Scientist: How does a helical minibinder grip a site made mostly of loops, where aromatic rings and prolines lie among charged side chains? It has to cover greasy surface without stranding charges away from water. The target is a DUF427 domain-containing protein: MPQRIPPQPGQESVWDYPRPPRLEPVSKRIQIIFNGQTIADTTAGYRVLETSHPPVYYLPPADIQMQYLQATTRGSFCEWKGNALYYHLSVGDKRVENVAWAYPTPTKNFQSIANYLAFYAQPMDACYVNSELVTPQPGEFYGGWITKDIVGPFKGTPGSWGW

The starting binder has 64 residues: KMKFDQKTFDEALDFHFKVEKFFSEEIKKNRGNKKKARKLKSMFMKFDHEFNDYLYENFLKDLQ

The two are predicted to dock like this:
Amino acid sequence: MPQRIPPQPGQESVWDYPRPPRLEPVSKRIQIIFNGQTIADTTAGYRVLETSHPPVYYLPPADIQMQYLQATTRGSFCEWKGNALYYHLSVGDKRVENVAWAYPTPTKNFQSIANYLAFYAQPMDACYVNSELVTPQPGEFYGGWITKDIVGPFKGTPGSWGW
Amino acid sequence: KMKFDQKTFDEALDFHFKVEKFFSEEIKKNRGNKKKARKLKSMFMKFDHEFNDYLYENFLKDLQ
């Protein structure tokens, strides 16, 4: 039976995050590696904090190798952020579909991340936050990035990626 | 209102994880039927959203 883990000093519990979600800038270095290429490297990102979810990082397009990304017709709706648009990622002979998303016309409270991209970590070679290797949130429903300062219990069913 | 009810909250989390597991397994069984798999995902995400509202309002928003 999963149990809420009280955070230690320096930790954050996903169950203490706010609802509605909070957007905050981060100065931490965020890096994404796919098929041997650095596709994102920034200190100008944001993160979204929402009850039950590990942080989701939103990265500025100016710090992303956007030539590797192809916008899709797939969208989704977030009650708080608005309509998302999804992207495929292709580097060399390797391709992952619907791996990133952005809000081109976000709601007022999320205007600072207009067109910023968030990525699922699972399909990447590696994602880093301040040089720490990210543990992807497990399963097919969620896209949170877990670092050791973030405590759960975490949602997500292991081994269900690729749906 | 009340002190944090850890036991009931942990039971609610256990329920959520069991529901998630059910939908994840049904989606896996239906990978060849994209319309059905998308509907199953939509059903779970609606549950997840509404259940998170309930958990926040009844257990979490009053924590210091």
């Amino acid at each position: 039976m999963p149990q809420r883990i009280p955070p230690q000093p320096g930790q954050e519990s996903v169950w203490d995050y706010p609802r509605p979600p909070r957007l905050e800038p981060v100065s931490k270095r965020i890096q994404i590696i796919f098929n041997g290429q650095t596709i994102a490297d920034t200190t100008a990102g944001y993160r979204v904090l929402e009850t039950s979810h590990p942080p989701v990082y939103y990265l500025p397009p100016a710090d992303i190798q956007m030539q590797y990304l192809q916008a899709t017709t797939r969208g989704s709706f977030c009650e708080w952020k608005g309509n998302a648009l999804y992207y495929h990622l292709s580097v060399g002979d390797k391709r992952v579909e619907n791996v990133a998303w952005a809000y081109p016309t976000p709601t007022k409270n999320f205007q600072s991340i207009a067109n910023y991209l968030a990525f699922y970590a699972q399909p990447m070679d590696a994602c880093y936050v301040n040089s720490e290797l990210v543990t992807p949130q497990p399963g097919e429903f969620y896209g949170g990035w877990i670092t050791k300062d973030i405590v759960g219990p975490f949602k997500g069913t292991p081994g269900s990626w690729g749906w | 209102k009340m002190k944090f009810d850890q036991k009931t909250f942990d039971e609610a989390l256990d329920f959520h994880f069991k529901v998630e597991k059910f939908f994840s397994e049904e989606i896996k069984k239906n990978r060849g039927n994209k319309k059905k798999a998308r509907k199953l995902k939509s059903m779970f995400m609606k549950f997840d959203h509404e259940f998170n509202d309930y958990l926040y309002e009844n257990f979490l928003k009053d924590l210091q």

Colleague: We can compare each step with the reference, meaning the best design so far. All structures and binding effects here are computed estimates, untested by experiment.

Scientist: The first step puts glutamate in place of Gln6 and asparagine in place of Asp10, in the binder's first helix. Gln6 grazes target Arg4, while Asp10 rests against target Gln3 and hydrogen-bonds to Arg4's backbone. What's the pair likely to do to binding?

Colleague: Likely enhance it, so both mutations enter the reference. The new residues make the same contacts as the old, leaving the gain unexplained and the credit unassigned.

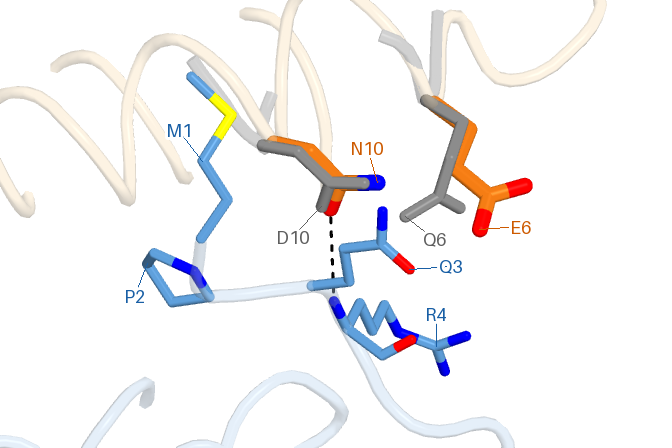
Glutamate in place of Gln6 and asparagine in place of Asp10, with old side chains gray, new ones orange, and target Met1 through Arg4 blue. Each close-up shows one of several predicted models, with close polar atoms joined by dashes; the discussion ignores those that don't recur across predictions.

Scientist: In the second helix, Asn52 lies against target Arg19 and hydrogen-bonds to target Ser52 and the Thr51 backbone. Does tyrosine in its place favour binding or disfavour it?

Colleague: Strongly disfavours it, in the prediction. No reliable bound arrangement emerges, perhaps because the ring is too bulky for this polar spot.

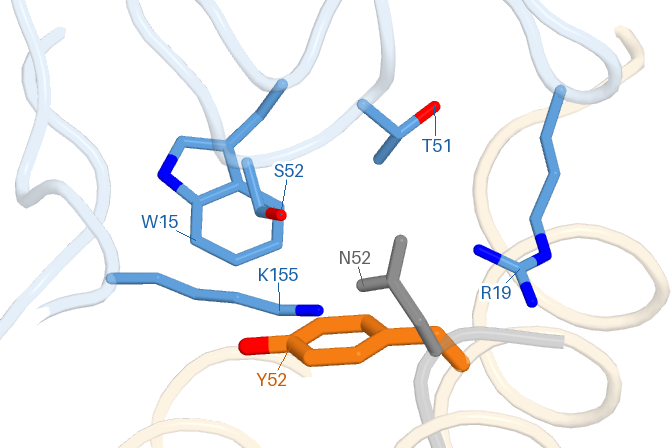
Tyrosine in place of Asn52, with target Arg19, Thr51 and Ser52.

Scientist: Binder Asp48 touches and hydrogen-bonds to target Tyr142, and forms a salt bridge with target Lys155. Does tyrosine in place of Asp48 help or hurt?

Colleague: It's predicted to hurt badly, and the binder's placement becomes uncertain. Tyrosine presumably crowds the site while depriving the lysine of a countercharge.

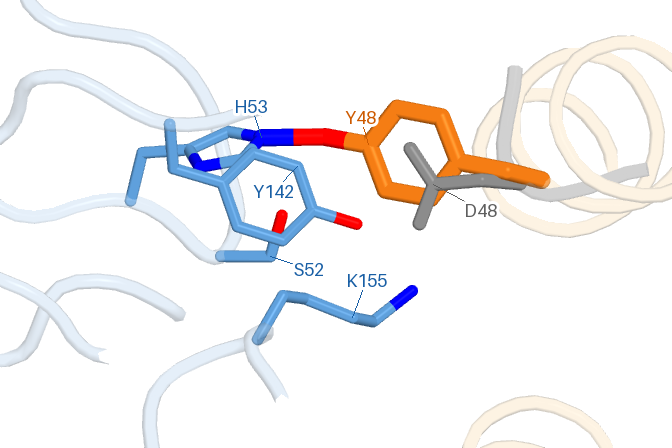
Tyrosine in place of Asp48, with target Tyr142 and Lys155.

Scientist: A helical turn away, Phe44 nestles against target Phe141 and Tyr142. Does asparagine in place of Phe44 impair binding?

Colleague: Yes, predicted binding is severely impaired, with no dependable pose. A small amide probably cannot cover those aromatic rings as phenylalanine does.

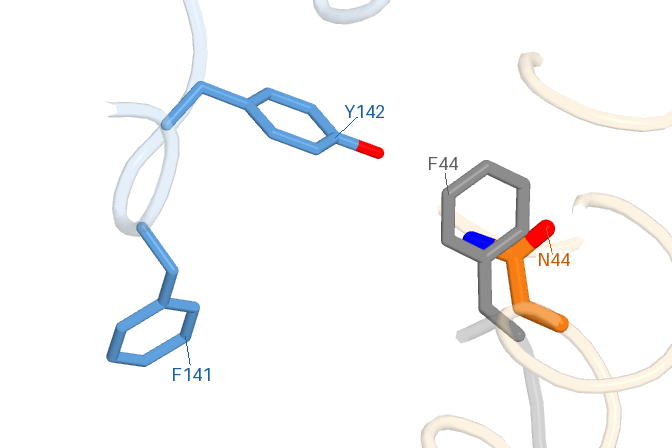
Asparagine in place of Phe44, with target Phe141 and Tyr142.

Scientist: On the first helix, Leu13 sits against target Trp15 and Pro153. Is histidine in its place harmful or helpful?

Colleague: Very harmful, apparently, and the modelled complex is too uncertain to read. That hydrophobic patch may be a poor home for a polar ring.

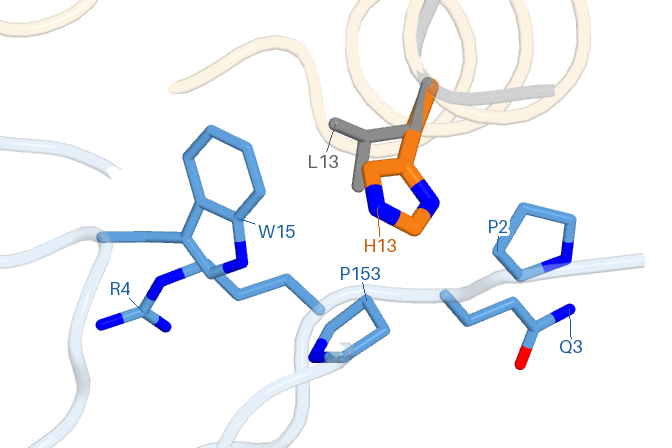
Histidine in place of Leu13, overlaid on the reference's pose, with target Trp15 and Pro153.

Scientist: Binder Asn10 contacts target Gln3 and the Arg4 backbone, and binder Asp14 touches target Met1 and Pro2. Any binding penalty from glutamate in place of Asn10 with isoleucine in place of Asp14?

Colleague: None predicted, and no bonus either, so the reference stays. Glu10 touches target Pro2 and Gln3, trading the backbone hydrogen bond for one to Gln3, and Ile14 keeps the old neighbours. Gains and losses may cancel.

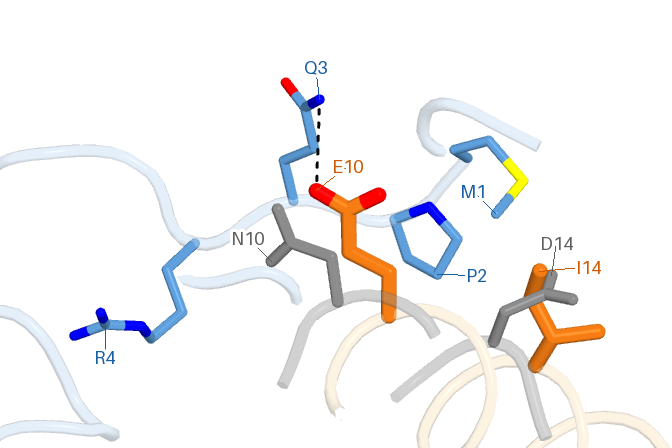
Glutamate in place of Asn10 and isoleucine in place of Asp14, with target Met1 through Arg4.

Scientist: On the second helix, His49 touches and hydrogen-bonds to target Glu79, and Asp53 pairs with target Arg19. What are serine in place of His49 and threonine in place of Asp53 likely to do to binding?

Colleague: Likely diminish it. Both newcomers hydrogen-bond to Arg19, which may not repay the lost salt bridge and Glu79 contact. Neither can be blamed alone.

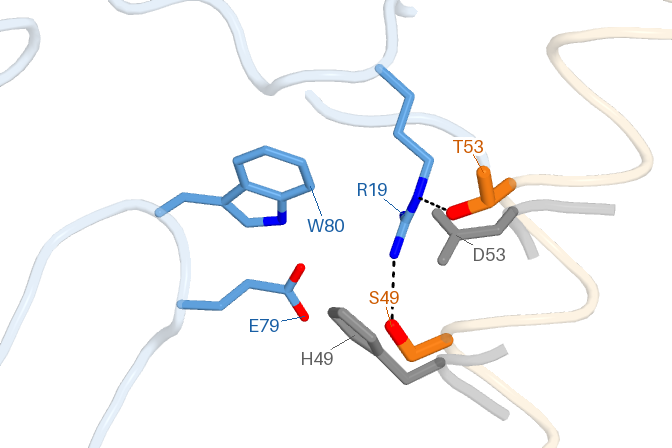
Serine in place of His49 and threonine in place of Asp53, with target Arg19, Glu79 and Trp80.

Scientist: Glu20, in the first helix, touches target Phe141 and hydrogen-bonds to the target loop at Gly156 and Thr157. Does lysine in place of Glu20 favour binding or disfavour it?

Colleague: It's expected to disfavour it heavily, and no convincing pose appears. The reversed charge may be repelled by target Lys155.

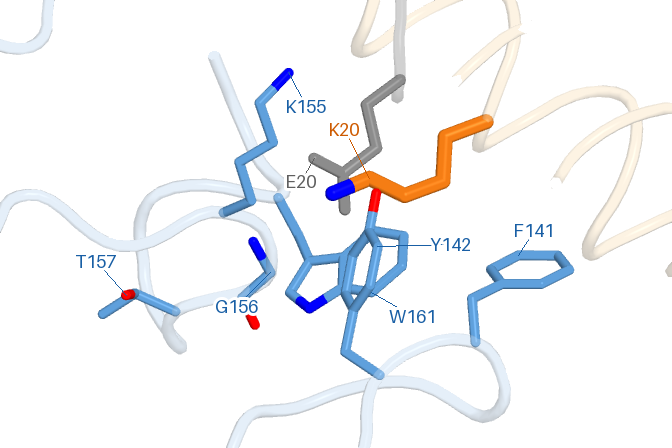
Lysine in place of Glu20, with target Phe141, Lys155, Gly156 and Thr157.

Scientist: Does tyrosine in place of His49, the partner of target Glu79, help or hurt?

Colleague: Neither, by prediction, so histidine stays. Tyr49 leans on target Glu79 and Trp80, and its backbone hydrogen-bonds to target Arg19. These contacts plausibly offset the lost hydrogen bond to Glu79.

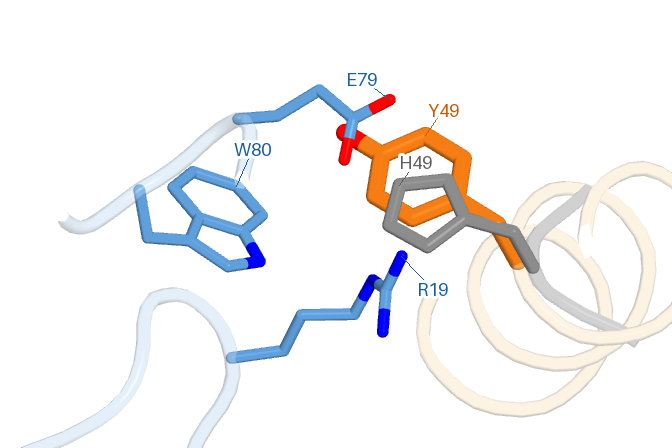
Tyrosine in place of His49, with target Arg19, Glu79 and Trp80.

Scientist: Does leucine in place of Glu20, which hydrogen-bonds to target Gly156 and Thr157, impair binding?

Colleague: No, modelled binding is left about intact, though the reference keeps glutamate. Leu20 settles against target Lys155 and Trp161. Nonpolar contact seems able to replace the hydrogen bonds, suggesting that lysine's trouble is its positive charge.

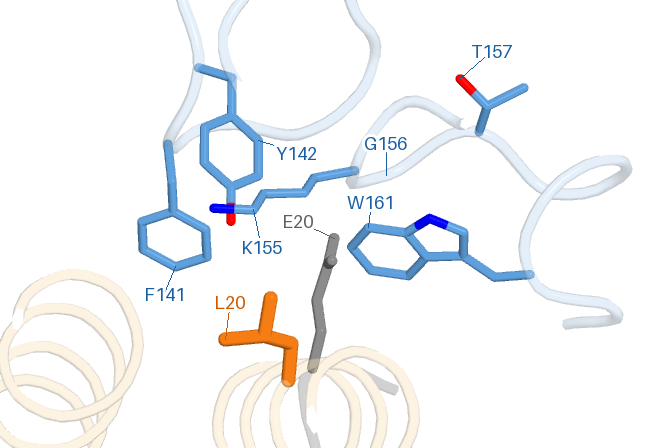
Leucine in place of Glu20, with target Lys155, Thr157 and Trp161.

Scientist: Binder Phe17 lies against target Pro2, Pro153, Phe154 and Lys155, a turn from Glu20 and its loop contacts. Is serine in place of Phe17, with phenylalanine in place of Glu20, harmful or helpful?

Colleague: Harmful, the prediction suggests. Phe20 reaches target Phe141, Tyr142 and Gly156, but Ser17 meets only target Trp161. Uncovering Phe17's patch could be the cost, although the mutations aren't separated.

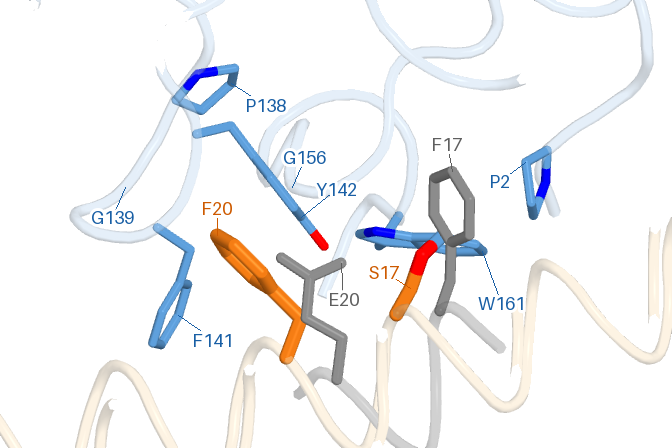
Serine in place of Phe17 and phenylalanine in place of Glu20, with target Pro2, Phe141, Tyr142 and Trp161.

Scientist: Arg38, on the second helix, sits near the similarly charged target Arg74. Any binding penalty from methionine in its place?

Colleague: None is computed, nor any bonus, so arginine remains. Met38 finds no lasting target contact, and the repulsion it removes is probably minor.

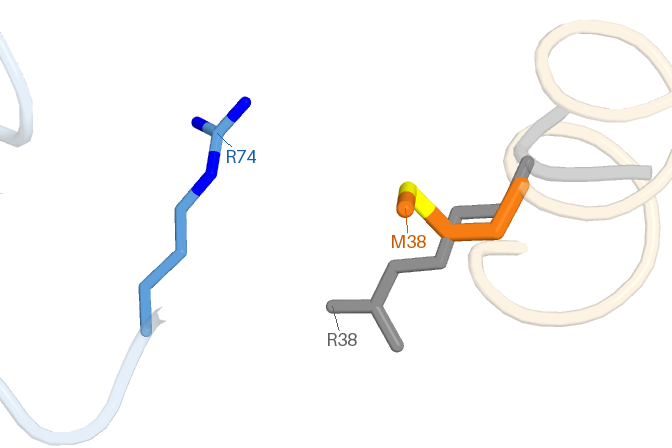
Methionine in place of Arg38, with target Arg74.

Scientist: Binder Asn10 still touches target Gln3 and hydrogen-bonds to the Arg4 backbone. What's histidine in its place likely to do to binding?

Colleague: Likely diminish it greatly. Yet His10 keeps both contacts and adds target Met1. Binder Leu13 loses target Pro153, but that also happens in a neutral step, so the contacts don't explain the drop.

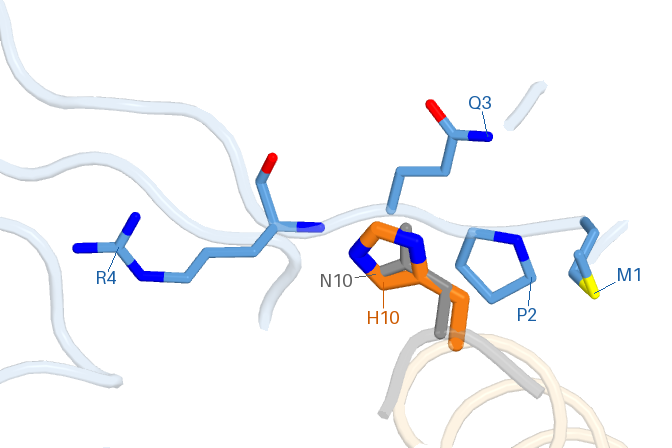
Histidine in place of Asn10, with target Met1 through Arg4.

Scientist: Back to binder Asn52, among target Arg19, Thr51 and Ser52. Does aspartate in its place favour binding or disfavour it?

Colleague: Favours it, as modelled, and this becomes the reference. Asp52 keeps the Ser52 hydrogen bond and forms salt bridges with target Arg19 and Lys155. The likely advantage is a complementary charge with almost no change in size.

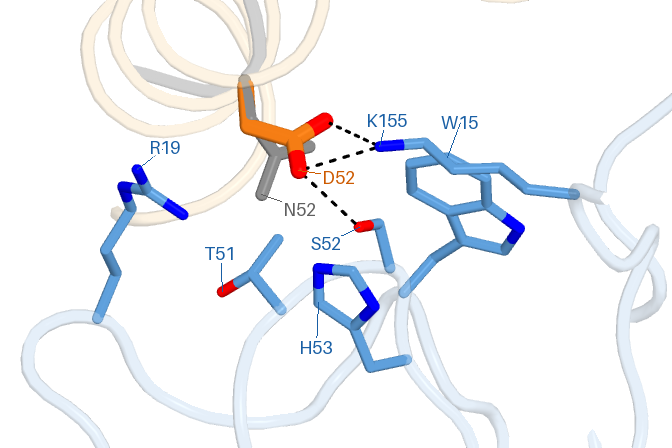
Aspartate in place of Asn52, with target Arg19, Ser52 and Lys155.

Scientist: His16, on the first helix, rests against target Lys155. Does isoleucine in place of His16 help or hurt?

Colleague: It's predicted to help, and it joins the reference. Ile16 still touches Lys155, perhaps suiting its hydrocarbon stem better. Binder Ser24 also gains a hydrogen bond to target Ser160, while binder Glu20 loses its bond to target Gly156.

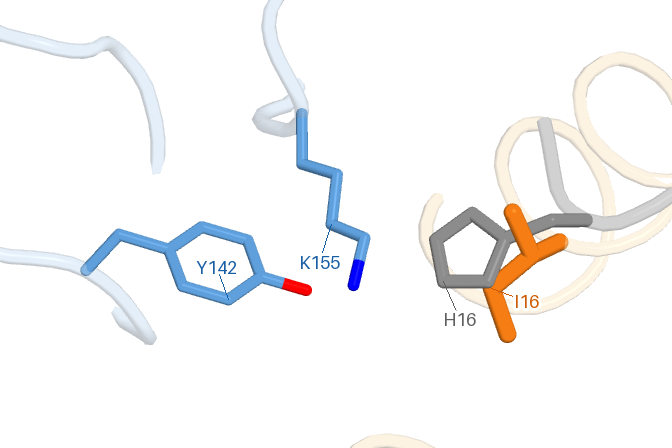
Isoleucine in place of His16, with target Tyr142 and Lys155.

Scientist: Binder Asp48 engages target Tyr142 and Lys155, and Asp52 engages target Arg19, Ser52 and Lys155. Does glutamate in place of each impair binding?

Colleague: Yes, computed binding is impaired. The glutamates keep those partners, but binder Ile16 loses Lys155 and binder Ser24 loses target Ser160. The extra length at either position may nudge the binder out of register.

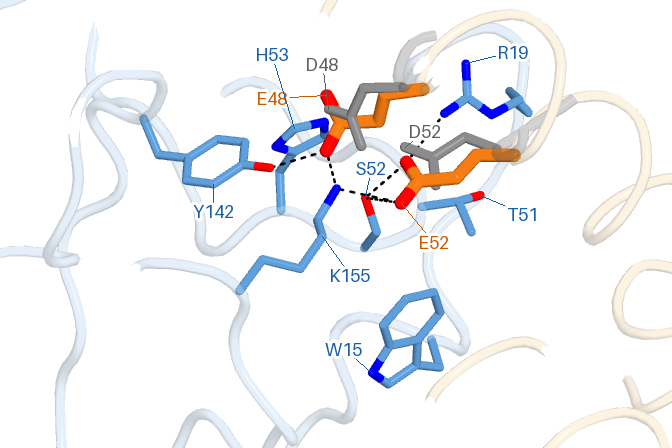
Glutamate in place of both Asp48 and Asp52, with target Arg19, Ser52, Tyr142 and Lys155.

Scientist: Is tyrosine in place of Phe17, which covers target Pro2 and Pro153 through Lys155, harmful or helpful?

Colleague: Apparently harmful to predicted binding. Tyr17 only brushes target Pro2 and Thr157, and the same Ile16 and Ser24 contacts vanish. The snug patch may have no room for a hydroxyl.

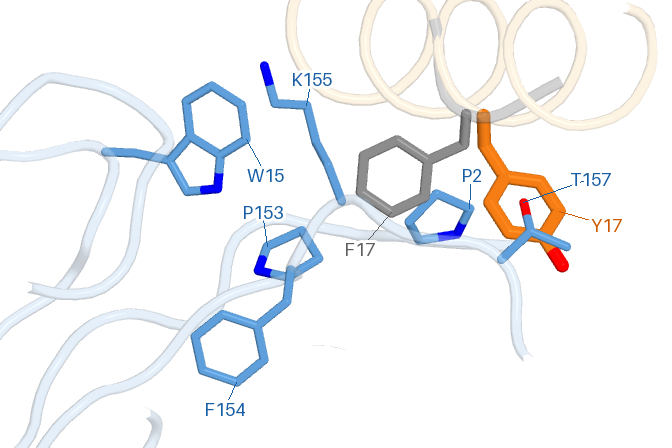
Tyrosine in place of Phe17, with target Pro2, Pro153, Phe154 and Thr157.

Scientist: Any binding penalty from tryptophan in place of Phe17, on that same patch, together with asparagine in place of Asp52, which bridges target Arg19 and Lys155?

Colleague: Yes, a large predicted penalty. Trp17 leaves the patch for target Trp161, and Asn52 hydrogen-bonds to target Ser52 and Lys155 without salt bridges. Asparagine has already fared worse than aspartate here, and the larger ring may add to the cost.

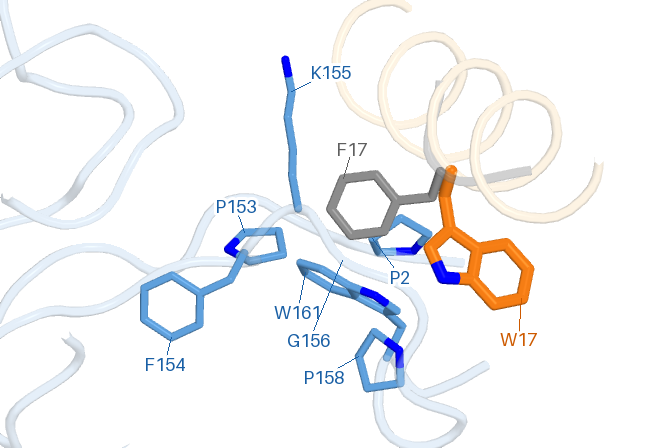
Tryptophan in place of Phe17, with target Pro2, Pro153, Lys155 and Trp161.

Scientist: Leu63, in the binder's tail, touches target Arg4. What's glutamate in its place likely to do to binding?

Colleague: Likely nothing, so it isn't kept. Glu63 forms a salt bridge with Arg4, but binder Asn10 loses its bond to that residue's backbone and binder Leu13 loses target Pro153, possibly cancelling the benefit.

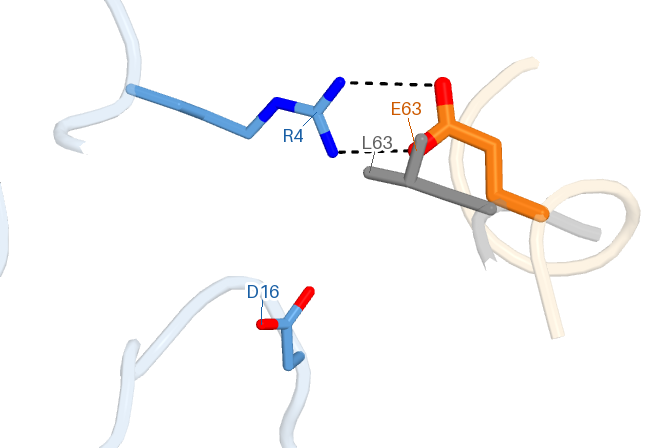
Glutamate in place of Leu63, with target Arg4 and Asp16.

Scientist: Which design comes out best overall?

Colleague: The one carrying Glu6, Asn10, Ile16 and Asp52. It has a confidently modelled interface and is predicted to bind far better than the start: KMKFDEKTFNEALDFIFKVEKFFSEEIKKNRGNKKKARKLKSMFMKFDHEFDDYLYENFLKDLQ

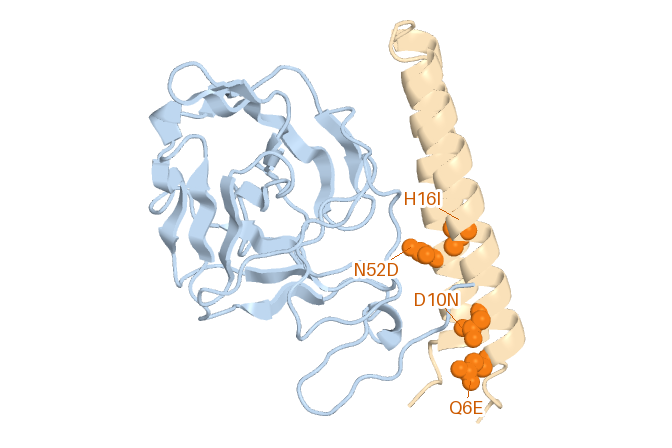
The whole final complex, with the target pale blue, the binder pale orange, and side chains that differ from the start as orange spheres.

Scientist: So what does this target want from a binder?

Colleague: The predictions favour short acids at binder positions 48 and 52, around target Lys155 and Arg19. They also favour well-fitted nonpolar side chains: Leu13 on target Trp15 and Pro153, Ile16 along target Lys155, Phe17 on the target's Pro2 and Pro153 patch, and Phe44 against target Phe141 and Tyr142. Binder Glu6 and Asn10 are favoured as a pair, and His49 with Asp53 does better than serine with threonine.

There is latitude for leucine at binder position 20, methionine at 38, tyrosine at 49 or glutamate at 63. The predictions argue against histidine at 10 or 13, lysine at 20, asparagine at 44, tyrosine at 48 or 52, and lengthening both of those acids together. Every variant that replaces Phe17 fares worse, even when the only difference is a hydroxyl.